# Designing an antibody Fv against Roseburia acylphosphatase

The surface covered by this binder consisted of two helices of Roseburia acylphosphatase, with a neighbouring loop and strand. It mixed hydrophobic side chains with charges of both signs. The binder was an antibody Fv, made of a heavy (VH) and a light (VL) variable domain. All structures and binding outcomes described here came from computation, not from experiment.

Target sequence: MSENRKIRVFYQFNGYVQGVGFRYRMSHLAGYFGVTGWVRNEYDGSVQAELQGLPEEIDMIIQRLCQDRYIEICSMDRKELPLDETERGFHVKY

Starting design: VH: EVQLVESGGGLIQPGGSLRLSCVVSGFTLDNSQMSWIRQAPGKGLEWVSVIFLEDKIRYADSVKGRFTISRDSSQNTLYLQMNSLRAEDTAVYYCARAKADYDAWGQGTLVTVSS VL: DIQMTQSPSPLSASVGDRVTITCQASQDILDELNWYQQKPGKAPKLLIHDATDLNAGVPSRFSGSGSGTDFTFTISSLQPEDIATYYCQQIIRFPYTFGGGTKVEIK

Backbone model:
Amino acid sequence: MSENRKIRVFYQFNGYVQGVGFRYRMSHLAGYFGVTGWVRNEYDGSVQAELQGLPEEIDMIIQRLCQDRYIEICSMDRKELPLDETERGFHVKY
Amino acid sequence: EVQLVESGGGLIQPGGSLRLSCVVSGFTLDNSQMSWIRQAPGKGLEWVSVIFLEDKIRYADSVKGRFTISRDSSQNTLYLQMNSLRAEDTAVYYCARAKADYDAWGQGTLVTVSS
Amino acid sequence: DIQMTQSPSPLSASVGDRVTITCQASQDILDELNWYQQKPGKAPKLLIHDATDLNAGVPSRFSGSGSGTDFTFTISSLQPEDIATYYCQQIIRFPYTFGGGTKVEIK
């Protein structure tokens, strides 16, 4: 069943994504859905993240961020990664 | 000013098809999540579909396989192609901007599916 | 799917009354809840987003509270122009379901 198949994905988010609560909102949603990974601001103004969990729940996190009043995602780059089966929790990196 | 204007509703027999249009202005359609919501006469609101970044799409189970949401950003227009229409699809169809918590809605277009 | 249950429905009240509408989710939705006002023949209008935050231009007599599964919408002093049907909606999980609506009537 698809709900038992975790994936791991890398994202780079471009646009007005720093200083608008992006990392904290993603962290709260990840905790809600049980998605593991990390999120980090990059020097070039982008945000990078890796998310690991059920595909449907990762998509719900991304959709909810896209709907936010202050976050303006202009483009996303996405790459599937191998799972990290030892990973626990979701962390904001600095 | 944000505006959304639906069109394409009408009377159709069961099994028929219609395409609804929603012309938008005041925001960039490419970067906005857009949704269709419907309301049967005298009934409540029902979420139908959403299209979001990179044209990822979700449908309510009641319309999946029969309805197709799409957009043409060059014309600032959202579409809902409705096939294999049933009597229970009779409703006012609203387009709405899912961005910013559904803060903008059109005035709706009525679809009546009746013999 | 997450079911959203509104009560009461319908609701009758007098001008000046405090009106309270509740919305209960079948599972935790955090604060990912919108409240709408819909007048006859009109599209819904967003009043409150994120359970408690008033949308721009919405009168301060409207308020929302709650988180998790239990949410409350309040009109502190009912006005004649507040005659409408009110809906809650969750936006945490697809499909983004609405409550059944609460029709508020005067008298």
């Amino acid at each position: 069943m698809s709900e038992n198949r975790k994936i791991r994905v890398f994202y780079q988010f471009n646009g007005y994504v720093q200083g608008v609560g992006f990392r904290y909102r993603m962290s709260h949603l990840a905790g809600y859905f049980g998605v593991t990974g990390w999120v980090r601001n990059e020097y070039d103004g982008s945000v990078q993240a890796e998310l690991q969990g059920l595909p449907e729940e990762i998509d719900m996190i991304i959709q909810r961020l896209c709907q936010d009043r202050y976050i303006e995602i202009c483009s996303m780059d996405r790459k599937e990664l191998p799972l990290d089966e030892t990973e626990r929790g979701f962390h904001v990196k600095y | 000013e944000v505006q959304l204007v639906e069109s394409g509703g009408g009377l159709i027999q069961p099994g028929g098809s219609l395409r609804l249009s929603c012309v938008v202005s005041g925001f960039t359609l490419d970067n906005s999540q857009m949704s269709w919501i419907r309301q049967a006469p005298g009934k409540g609101l029902e979420w139908v579909s959403v299209i979001f970044l990179e044209d990822k799409i979700r449908y309510a189970d009641s319309v999946k396989g029969r309805f197709t949401i799409s957009r043409d950003s060059s014309q600032n227009t959202l579409y809902l192609q409705m096939n294999s229409l049933r009597a229970e699809d009779t409703a006012v169809y609203y387009c709405a901007r899912a961005k910013a918590d559904y803060d903008a809605w059109g005035q709706g277009t009525l679809v009546t599916v009746s013999s | 799917d997450i079911q959203m249950t509104q009560s009461p429905s319908p609701l009758s009240a007098s001008v000046g009354d405090r009106v309270t509408i509740t919305c209960q989710a079948s599972q935790d939705i955090l604060d990912e809840l919108n409240w709408y006002q819909q007048k006859p023949g009109k599209a819904p209008k967003l009043l409150i987003h994120d359970a408690t935050d008033l949308n721009a231009g919405v009168p301060s007599r409207f308020s929302g509270s709650g988180s998790g599964t239990d949410f409350t919408f309040t009109i502190s002093s009912l006005q004649p122009e507040d005659i409408a049907t009110y809906y809650c909606q969750q936006i945490i999980r697809f499909p983004y379901t609405f409550g059944g609506g609460t029709k508020v009537e005067i008298k």

Residues are numbered sequentially along each chain, not by an antibody convention. Binder residues carry the label VH or VL, and all unlabelled residues belong to the target. Each variant was made from the best design so far, initially the starting design, and compared with it.

1. The first variant was VH F52Y + VH R58Y, both in CDR-H2. VH F52 had rested against target Q63, and VH R58 had formed a salt bridge with D59. After these changes, the binder was predicted to bind about as before, and they were not kept. VH Y52 touched I62 as well as Q63, while VH Y58 lay against D59 and hydrogen-bonded to it. A hydroxyl and a ring could apparently stand in for the charge pair.

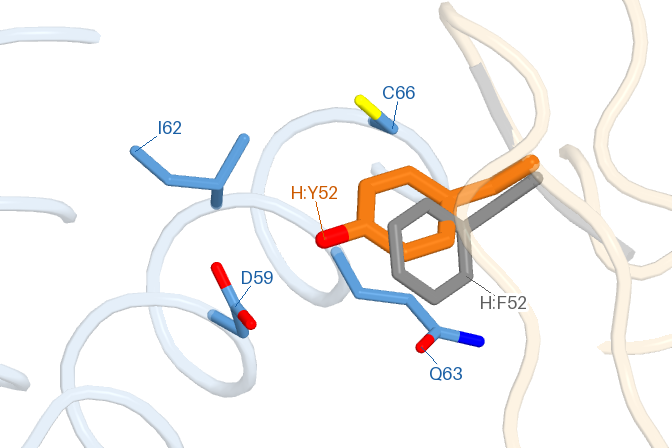
VH F52Y is shown with target D59, I62, Q63 and C66, with the old side chain in gray, the new one in orange and target residues in blue. Dashes in these pictures mark polar contacts in a single prediction; the text follows the consensus of the predictions, so the two can differ.

2. VH N31S + VH K99R altered CDR-H1 and CDR-H3. VH N31 had only grazed C74, whereas VH K99 had hydrogen-bonded to the backbone of C66, D68 and I71, leaned on Q67 and paired with E72. The result was a looser predicted binder and was discarded. VH S31 made no lasting contact and VH R99 merely brushed Q67 and E72, although VL Y96 gained a hydrogen bond to Q63. Lysine's compact ammonium group probably suited the cluster of backbone carbonyls better than arginine's broad, flat guanidinium.

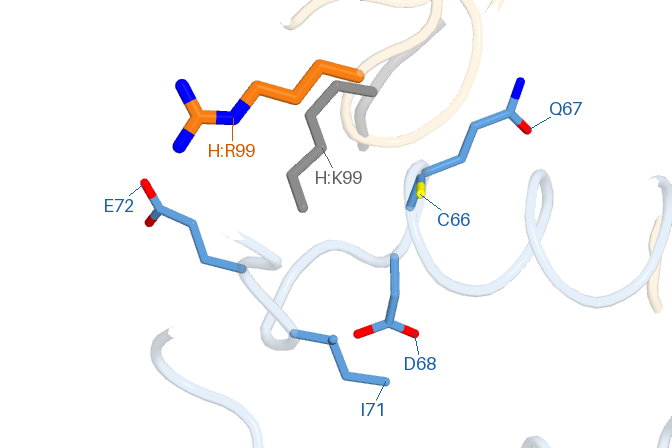
VH K99R is shown with target C66, Q67, D68, I71 and E72.

3. In VH F52L + VH D103E, the replaced phenylalanine had contacted Q63, and the aspartate had scarcely reached R69. For modelled binding, the pair was inconsequential, and it was left behind. VH L52 still met Q63, and the longer VH E103 formed a salt bridge with R69, while VH Q33 lost touch with C66. An extra charge pair can bring little, because both partners must give up water to form it.

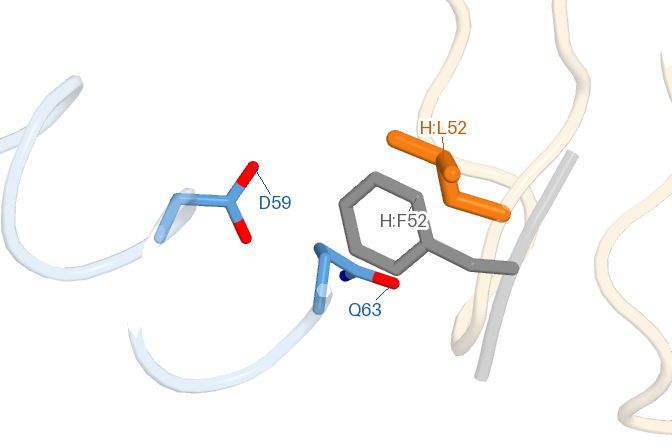
VH F52L is shown with target D59 and Q63.

4. VH A100Y + VL I91R enlarged two residues. VH A100 had sat against R69 and used its backbone to hydrogen-bond with Q67 and R69, and VL I91 had lain against R64. This variant was expected to bind about as tightly as the best design so far, which remained in place. VH Y100 held on to R69 and traded the Q67 bond for one to E72. VL R91 left R64 and hydrogen-bonded to Q67, and VH D101 lost its salt bridge with R64. Gains and losses seemed to cancel.

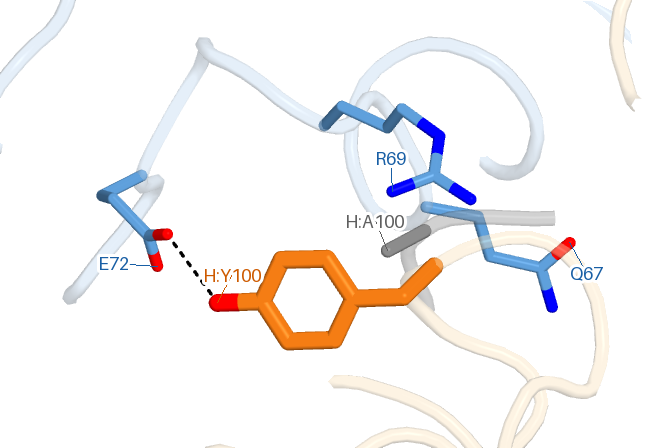
VH A100Y is shown with target Q67, R69 and E72.

5. Next came VH E54S + VL F94L + VL Y96P. VH E54 had touched M76, VL F94 had covered M60 and Q63, and VL Y96 had skimmed Q63 and Q67. The changes were predicted to leave binding essentially unchanged and were not adopted. VH S54 hydrogen-bonded to Q63, VL L94 retained only M60, VL P96 made no stable contact, and VL R93 slipped off M60. Leucine probably preserved enough hydrophobic cover over the methionine.

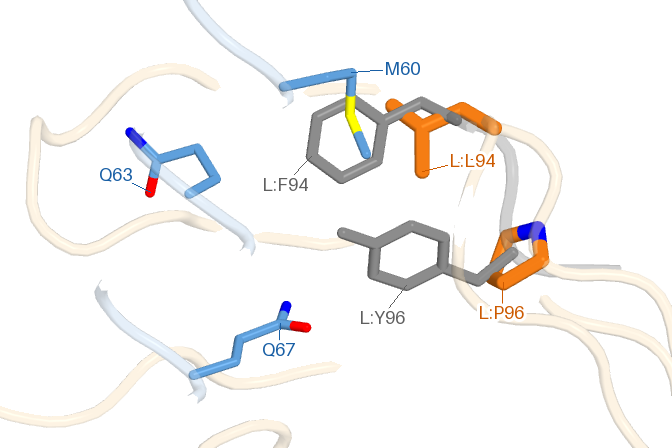
VL F94L + VL Y96P is shown with target M60, Q63 and Q67.

6. VH D101W + VL I92R replaced an aspartate that had bridged R64 and R69 and an isoleucine that had nestled against Y32 and F33. Predicted affinity stood far below that of the best design so far, and the variant was dropped. The binder could not be placed reliably on the target, so no new contacts could be read. Removing an acid from between arginines or putting a charge against an aromatic patch could each have been responsible.

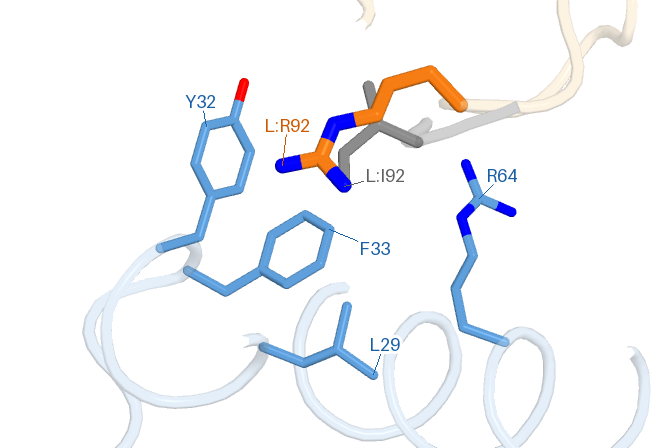
VL I92R is shown with target L29, Y32, F33 and R64.

7. VH D101E + VL F94K + VL Y96L revisited the aspartate paired with R64 and R69, the phenylalanine on M60 and Q63, and the tyrosine at the edge of Q63 and Q67. After these changes, the binder was expected to bind much more loosely, and none was retained. VH E101 paired with R64 but not R69. VL K94 touched M60 and hydrogen-bonded to Q63, while VL L96 hardly reached either. VH Q33 and VH K99 both lost C66, and the lysine also left Q67. The longer acid may have displaced CDR-H3, although a charge beside M60 was another possible cause.

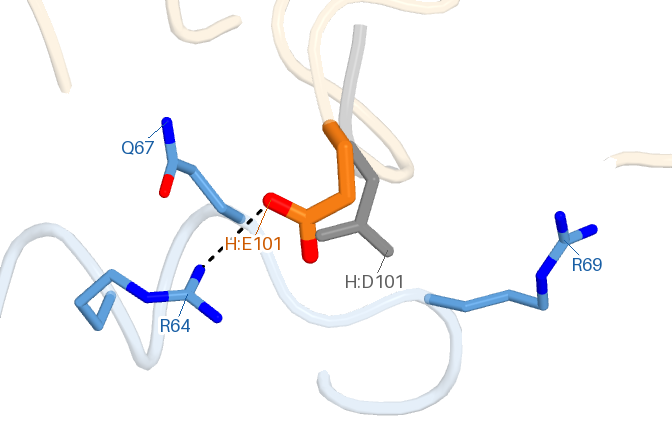
VH D101E is shown with target R64, Q67 and R69.

8. The next variant combined VH F52P + VL R93L + VL Y96I. VH F52 had contacted Q63, and VL Y96 had lightly touched Q63 and Q67. VL R93 had lain along F33 and M60 while pairing with E57. The result was a far looser binder in the model and was set aside. VL L93 kept the hydrophobic contacts but lost the salt bridge, VH P52 still met Q63, and VL I96 had no regular partner. VH K56 gained a backbone hydrogen bond to Q63, while VH K99 lost its bond to C66. The missing E57 pair or a proline-induced distortion of CDR-H2 could have explained the drop.

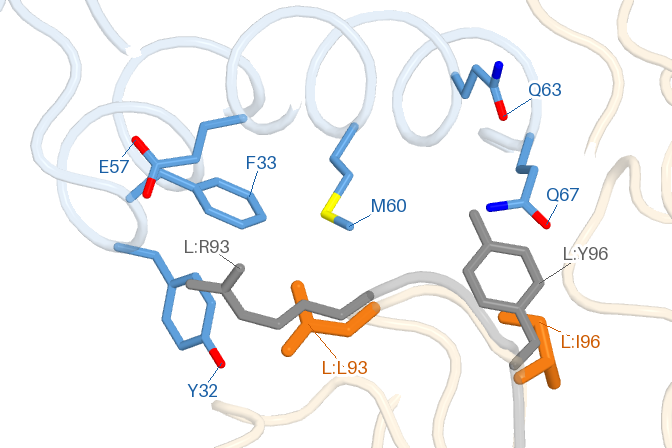
VL R93L + VL Y96I is shown with target Y32, F33, E57, M60, Q63 and Q67.

9. VH D103E + VL D50S changed the aspartate at the fringe of R69 and another that had formed salt bridges with R25 and R64. For predicted binding, this made little difference, and the changes were not kept. VH E103 again paired with R69, VL S50 lost contact with the target, and VH K99 let go of C66 and Q67. VL D50 may have been dispensable because VL E32 served the same arginines.

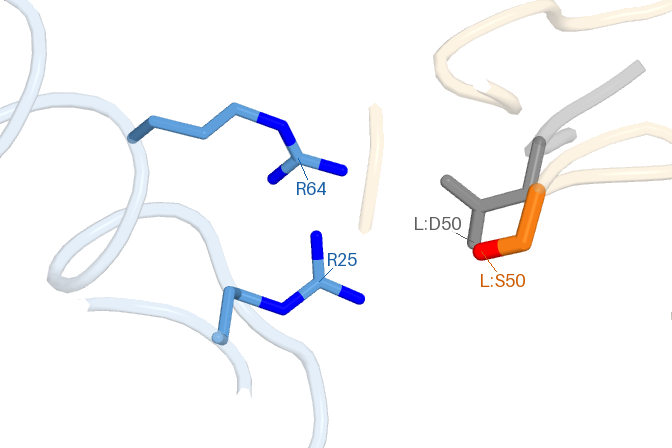
VL D50S is shown with target R25 and R64.

10. In VH A98T + VL H49Q, the alanine had just reached Q67, and the framework histidine had lain against R69 and hydrogen-bonded to it. This variant was expected to bind about as well as the best design so far and did not replace it. Both new residues only grazed Q67. VL N55 lost R69, VH D101 lost R64 and VH Q33 lost C66, while VH R58 gained E56 and VL Y96 bonded to Q63. The light chain's hold on R69 therefore appeared nonessential.

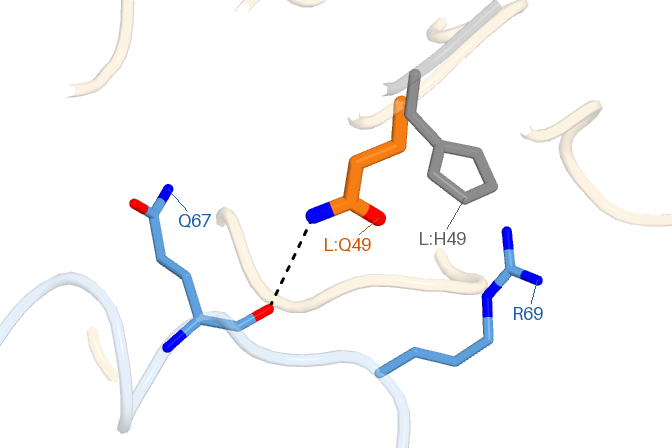
VL H49Q is shown with target Q67 and R69.

11. VL H49S + VL I92W replaced the histidine on R69 and the isoleucine on Y32 and F33. The pair was predicted to weaken binding greatly and was rejected. No trustworthy arrangement of the complex emerged. Since VL H49 had been replaceable in variant 10, and variant 6 had also lost VL I92, suspicion fell on the isoleucine's replacement. Tryptophan may have been too bulky there, although neither change was tested alone.

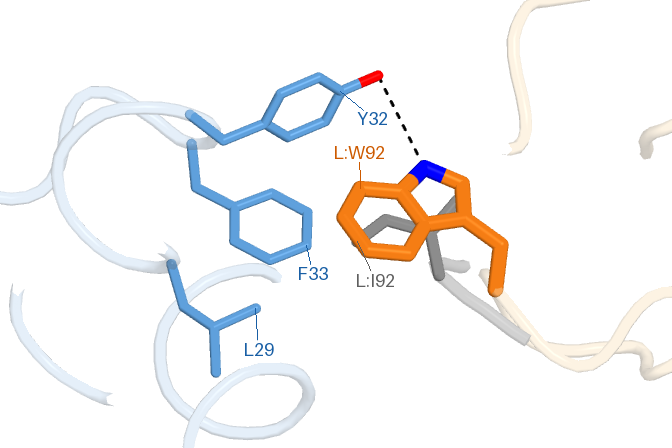
VL I92W is shown with target L29, Y32 and F33.

12. VH Q33V + VH D103N changed a glutamine lying against C66 and Q67 and the aspartate loosely associated with R69. Predicted affinity rose above that of the best design so far, and both changes were carried forward. VH V33 kept C66 and Q67, while VH N103 stayed clear of the target. VH D101 settled against R69 but lost R64, VL F94 gained E56, VL Y96 bonded to Q63, and VH K99 lost its C66 bond. Valine may have covered the cysteine without the cost of burying an amide, but removing the nearby charge could also have helped.

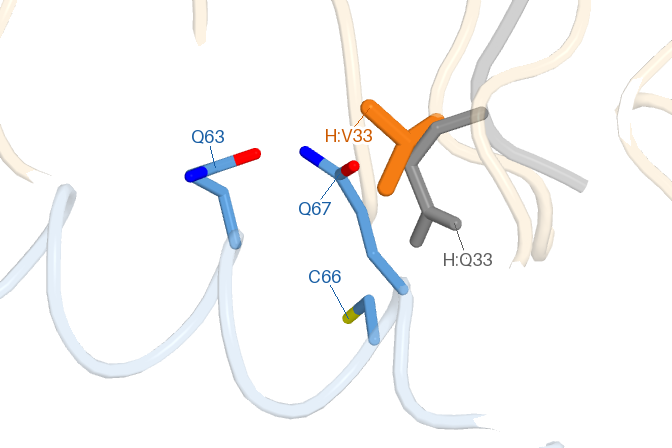
VH Q33V is shown with target Q63, C66 and Q67.

13. VH K56V + VH R58K altered two residues that had both paired with D59. VH K56 had also rested on D59, near the like charge of R78, and VH R58 had touched E56. After these changes, the binder was predicted to bind much as before, so they were not taken up. Both new residues lay against D59, and VH K58 maintained a salt bridge with it. VL E32 lost R25, and VL I91 lost its packing with R64. Relief of the repulsion from R78 may have offset these losses.

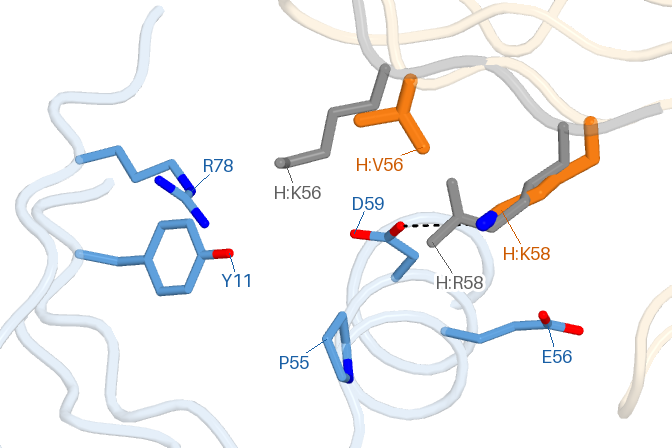
VH R58K + VH K56V is shown with target Y11, P55, E56, D59 and R78.

14. VH R58S + VL F94Y replaced the arginine on E56 and D59 and the phenylalanine on E56, M60 and Q63. The result was a tighter predicted binder and became the best design so far. VH S58 made no persistent contact, while VL Y94 left E56, stayed on M60 and hydrogen-bonded to Q63. VH K99 regained its C66 bond, and VL E32 no longer packed against R64. Tyrosine plausibly helped by adding a polar bond while keeping a ring over the methionine, though its contribution was not isolated.

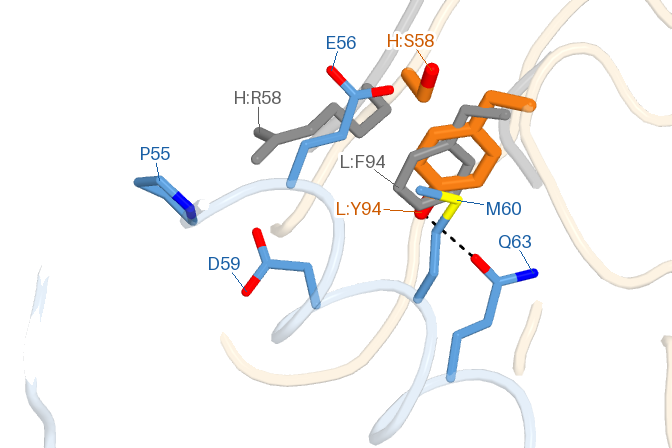
VL F94Y + VH R58S is shown with target P55, E56, D59, M60 and Q63.

15. In VH L53I + VL L54K, the first leucine had contacted C66, I73 and M76, and the second had only brushed R69. For computed binding, the pair was neutral, and it was not kept. VH I53 extended the contact to C74 and S75, while VL K54 did not engage the target. Touching more residues did not necessarily mean a better fit.

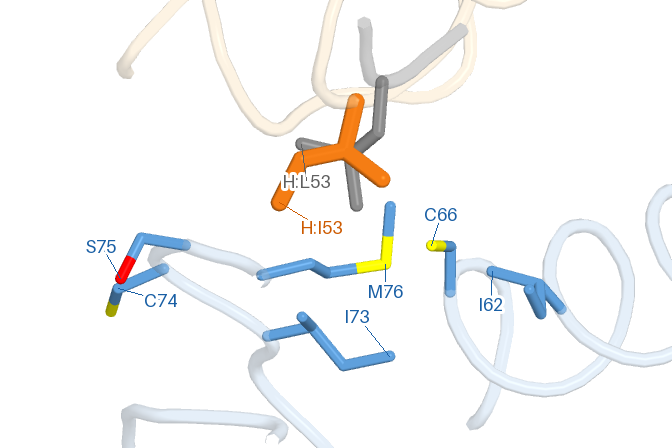
VH L53I is shown with target I62, C66, I73, C74, S75 and M76.

16. VH F52I + VL I91S shrank two side chains. VH F52 by then spanned D59, I62 and Q63, and VL I91 lay against R64 and hydrogen-bonded to it through the backbone. This variant was expected to bind less tightly than the best design so far and was discarded. VH I52 reached only Q63, and VL S91 scarcely met R64. VH V33 lost Q63, and VH K99 lost C66 and Q67. Each position had tolerated other residues earlier, so the cost may have come from thinning the packing at both together.

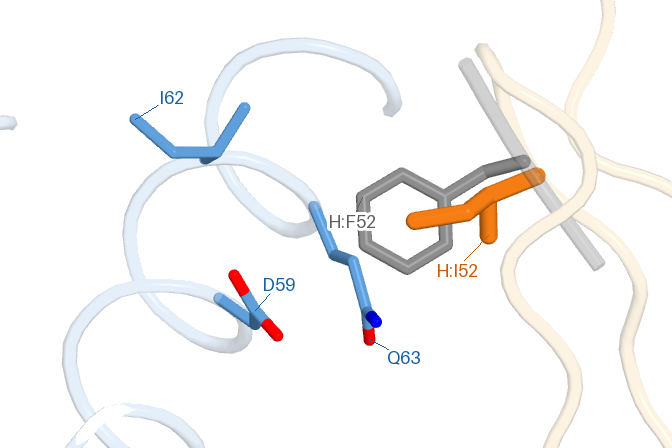
VH F52I is shown with target D59, I62 and Q63.

17. VH L53G + VH E54L + VH S58Y reworked CDR-H2. VH L53 had contacted C66, I73 and M76, VH E54 had touched M76, and VH S58 had lacked a partner. The changes were predicted to strengthen binding and were carried forward. VH G53 only skimmed M76, while VH L54 lay against M76 and R78. VH Y58 covered E56 and D59 and hydrogen-bonded to the latter. VH N31 closed on C74 and bonded to its backbone, although VH K99 lost its C66 bond and VL D28 its packing with Y32. Glycine may have let the loops approach the strand, with leucine suiting M76 better than glutamate. The tyrosine had brought no gain in variant 1, but there it had replaced an arginine already bound to D59.

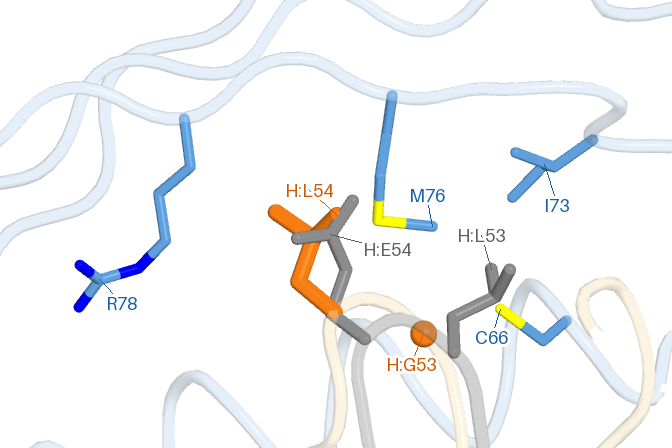
VH L53G + VH E54L is shown with target C66, I73, M76 and R78.

Variant 17 was the best design overall, with a confidently modelled interface and far better predicted binding than the start. It differed from the starting design by VH Q33V + VH L53G + VH E54L + VH R58Y + VH D103N + VL F94Y.

Final design: VH: EVQLVESGGGLIQPGGSLRLSCVVSGFTLDNSVMSWIRQAPGKGLEWVSVIFGLDKIYYADSVKGRFTISRDSSQNTLYLQMNSLRAEDTAVYYCARAKADYNAWGQGTLVTVSS VL: DIQMTQSPSPLSASVGDRVTITCQASQDILDELNWYQQKPGKAPKLLIHDATDLNAGVPSRFSGSGSGTDFTFTISSLQPEDIATYYCQQIIRYPYTFGGGTKVEIK

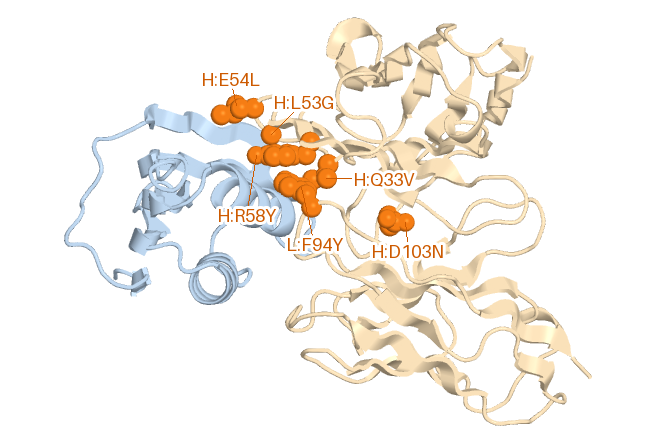
The final complex is shown with the target in pale blue, the binder in pale orange and the side chains that differ from the start as orange spheres.

Because the changes always came in groups, preferences at single positions remained inferences. Along the target helix running from E56 to Q67, the predictions favored uncharged cover with well-placed hydroxyls: valine at VH 33 against C66, an aromatic ring at VH 52 over I62 and Q63, and tyrosines at VH 58 and VL 94 bonding to D59 and Q63. At the strand, they favored glycine at VH 53 beside leucine at VH 54, which covered M76. The Y32 and F33 patch was best served by isoleucine at VL 92, with arginine at VL 93 reaching across F33 and M60 to E57.

In the target's loop, the predictions favored lysine at VH 99 for the backbone carbonyls and E72, and the short aspartate at VH 101 for R69. Replacing either of these, putting a bulky or charged residue at VL 92, combining proline at VH 52 with loss of VL R93, or shrinking VH 52 and VL 91 together all accompanied weaker predicted binding and were best avoided. Salt bridges from VH 58, VH 103 and VL 50 appeared optional, so the predictions rewarded side chains that fitted their sites more than a simple addition of charge pairs.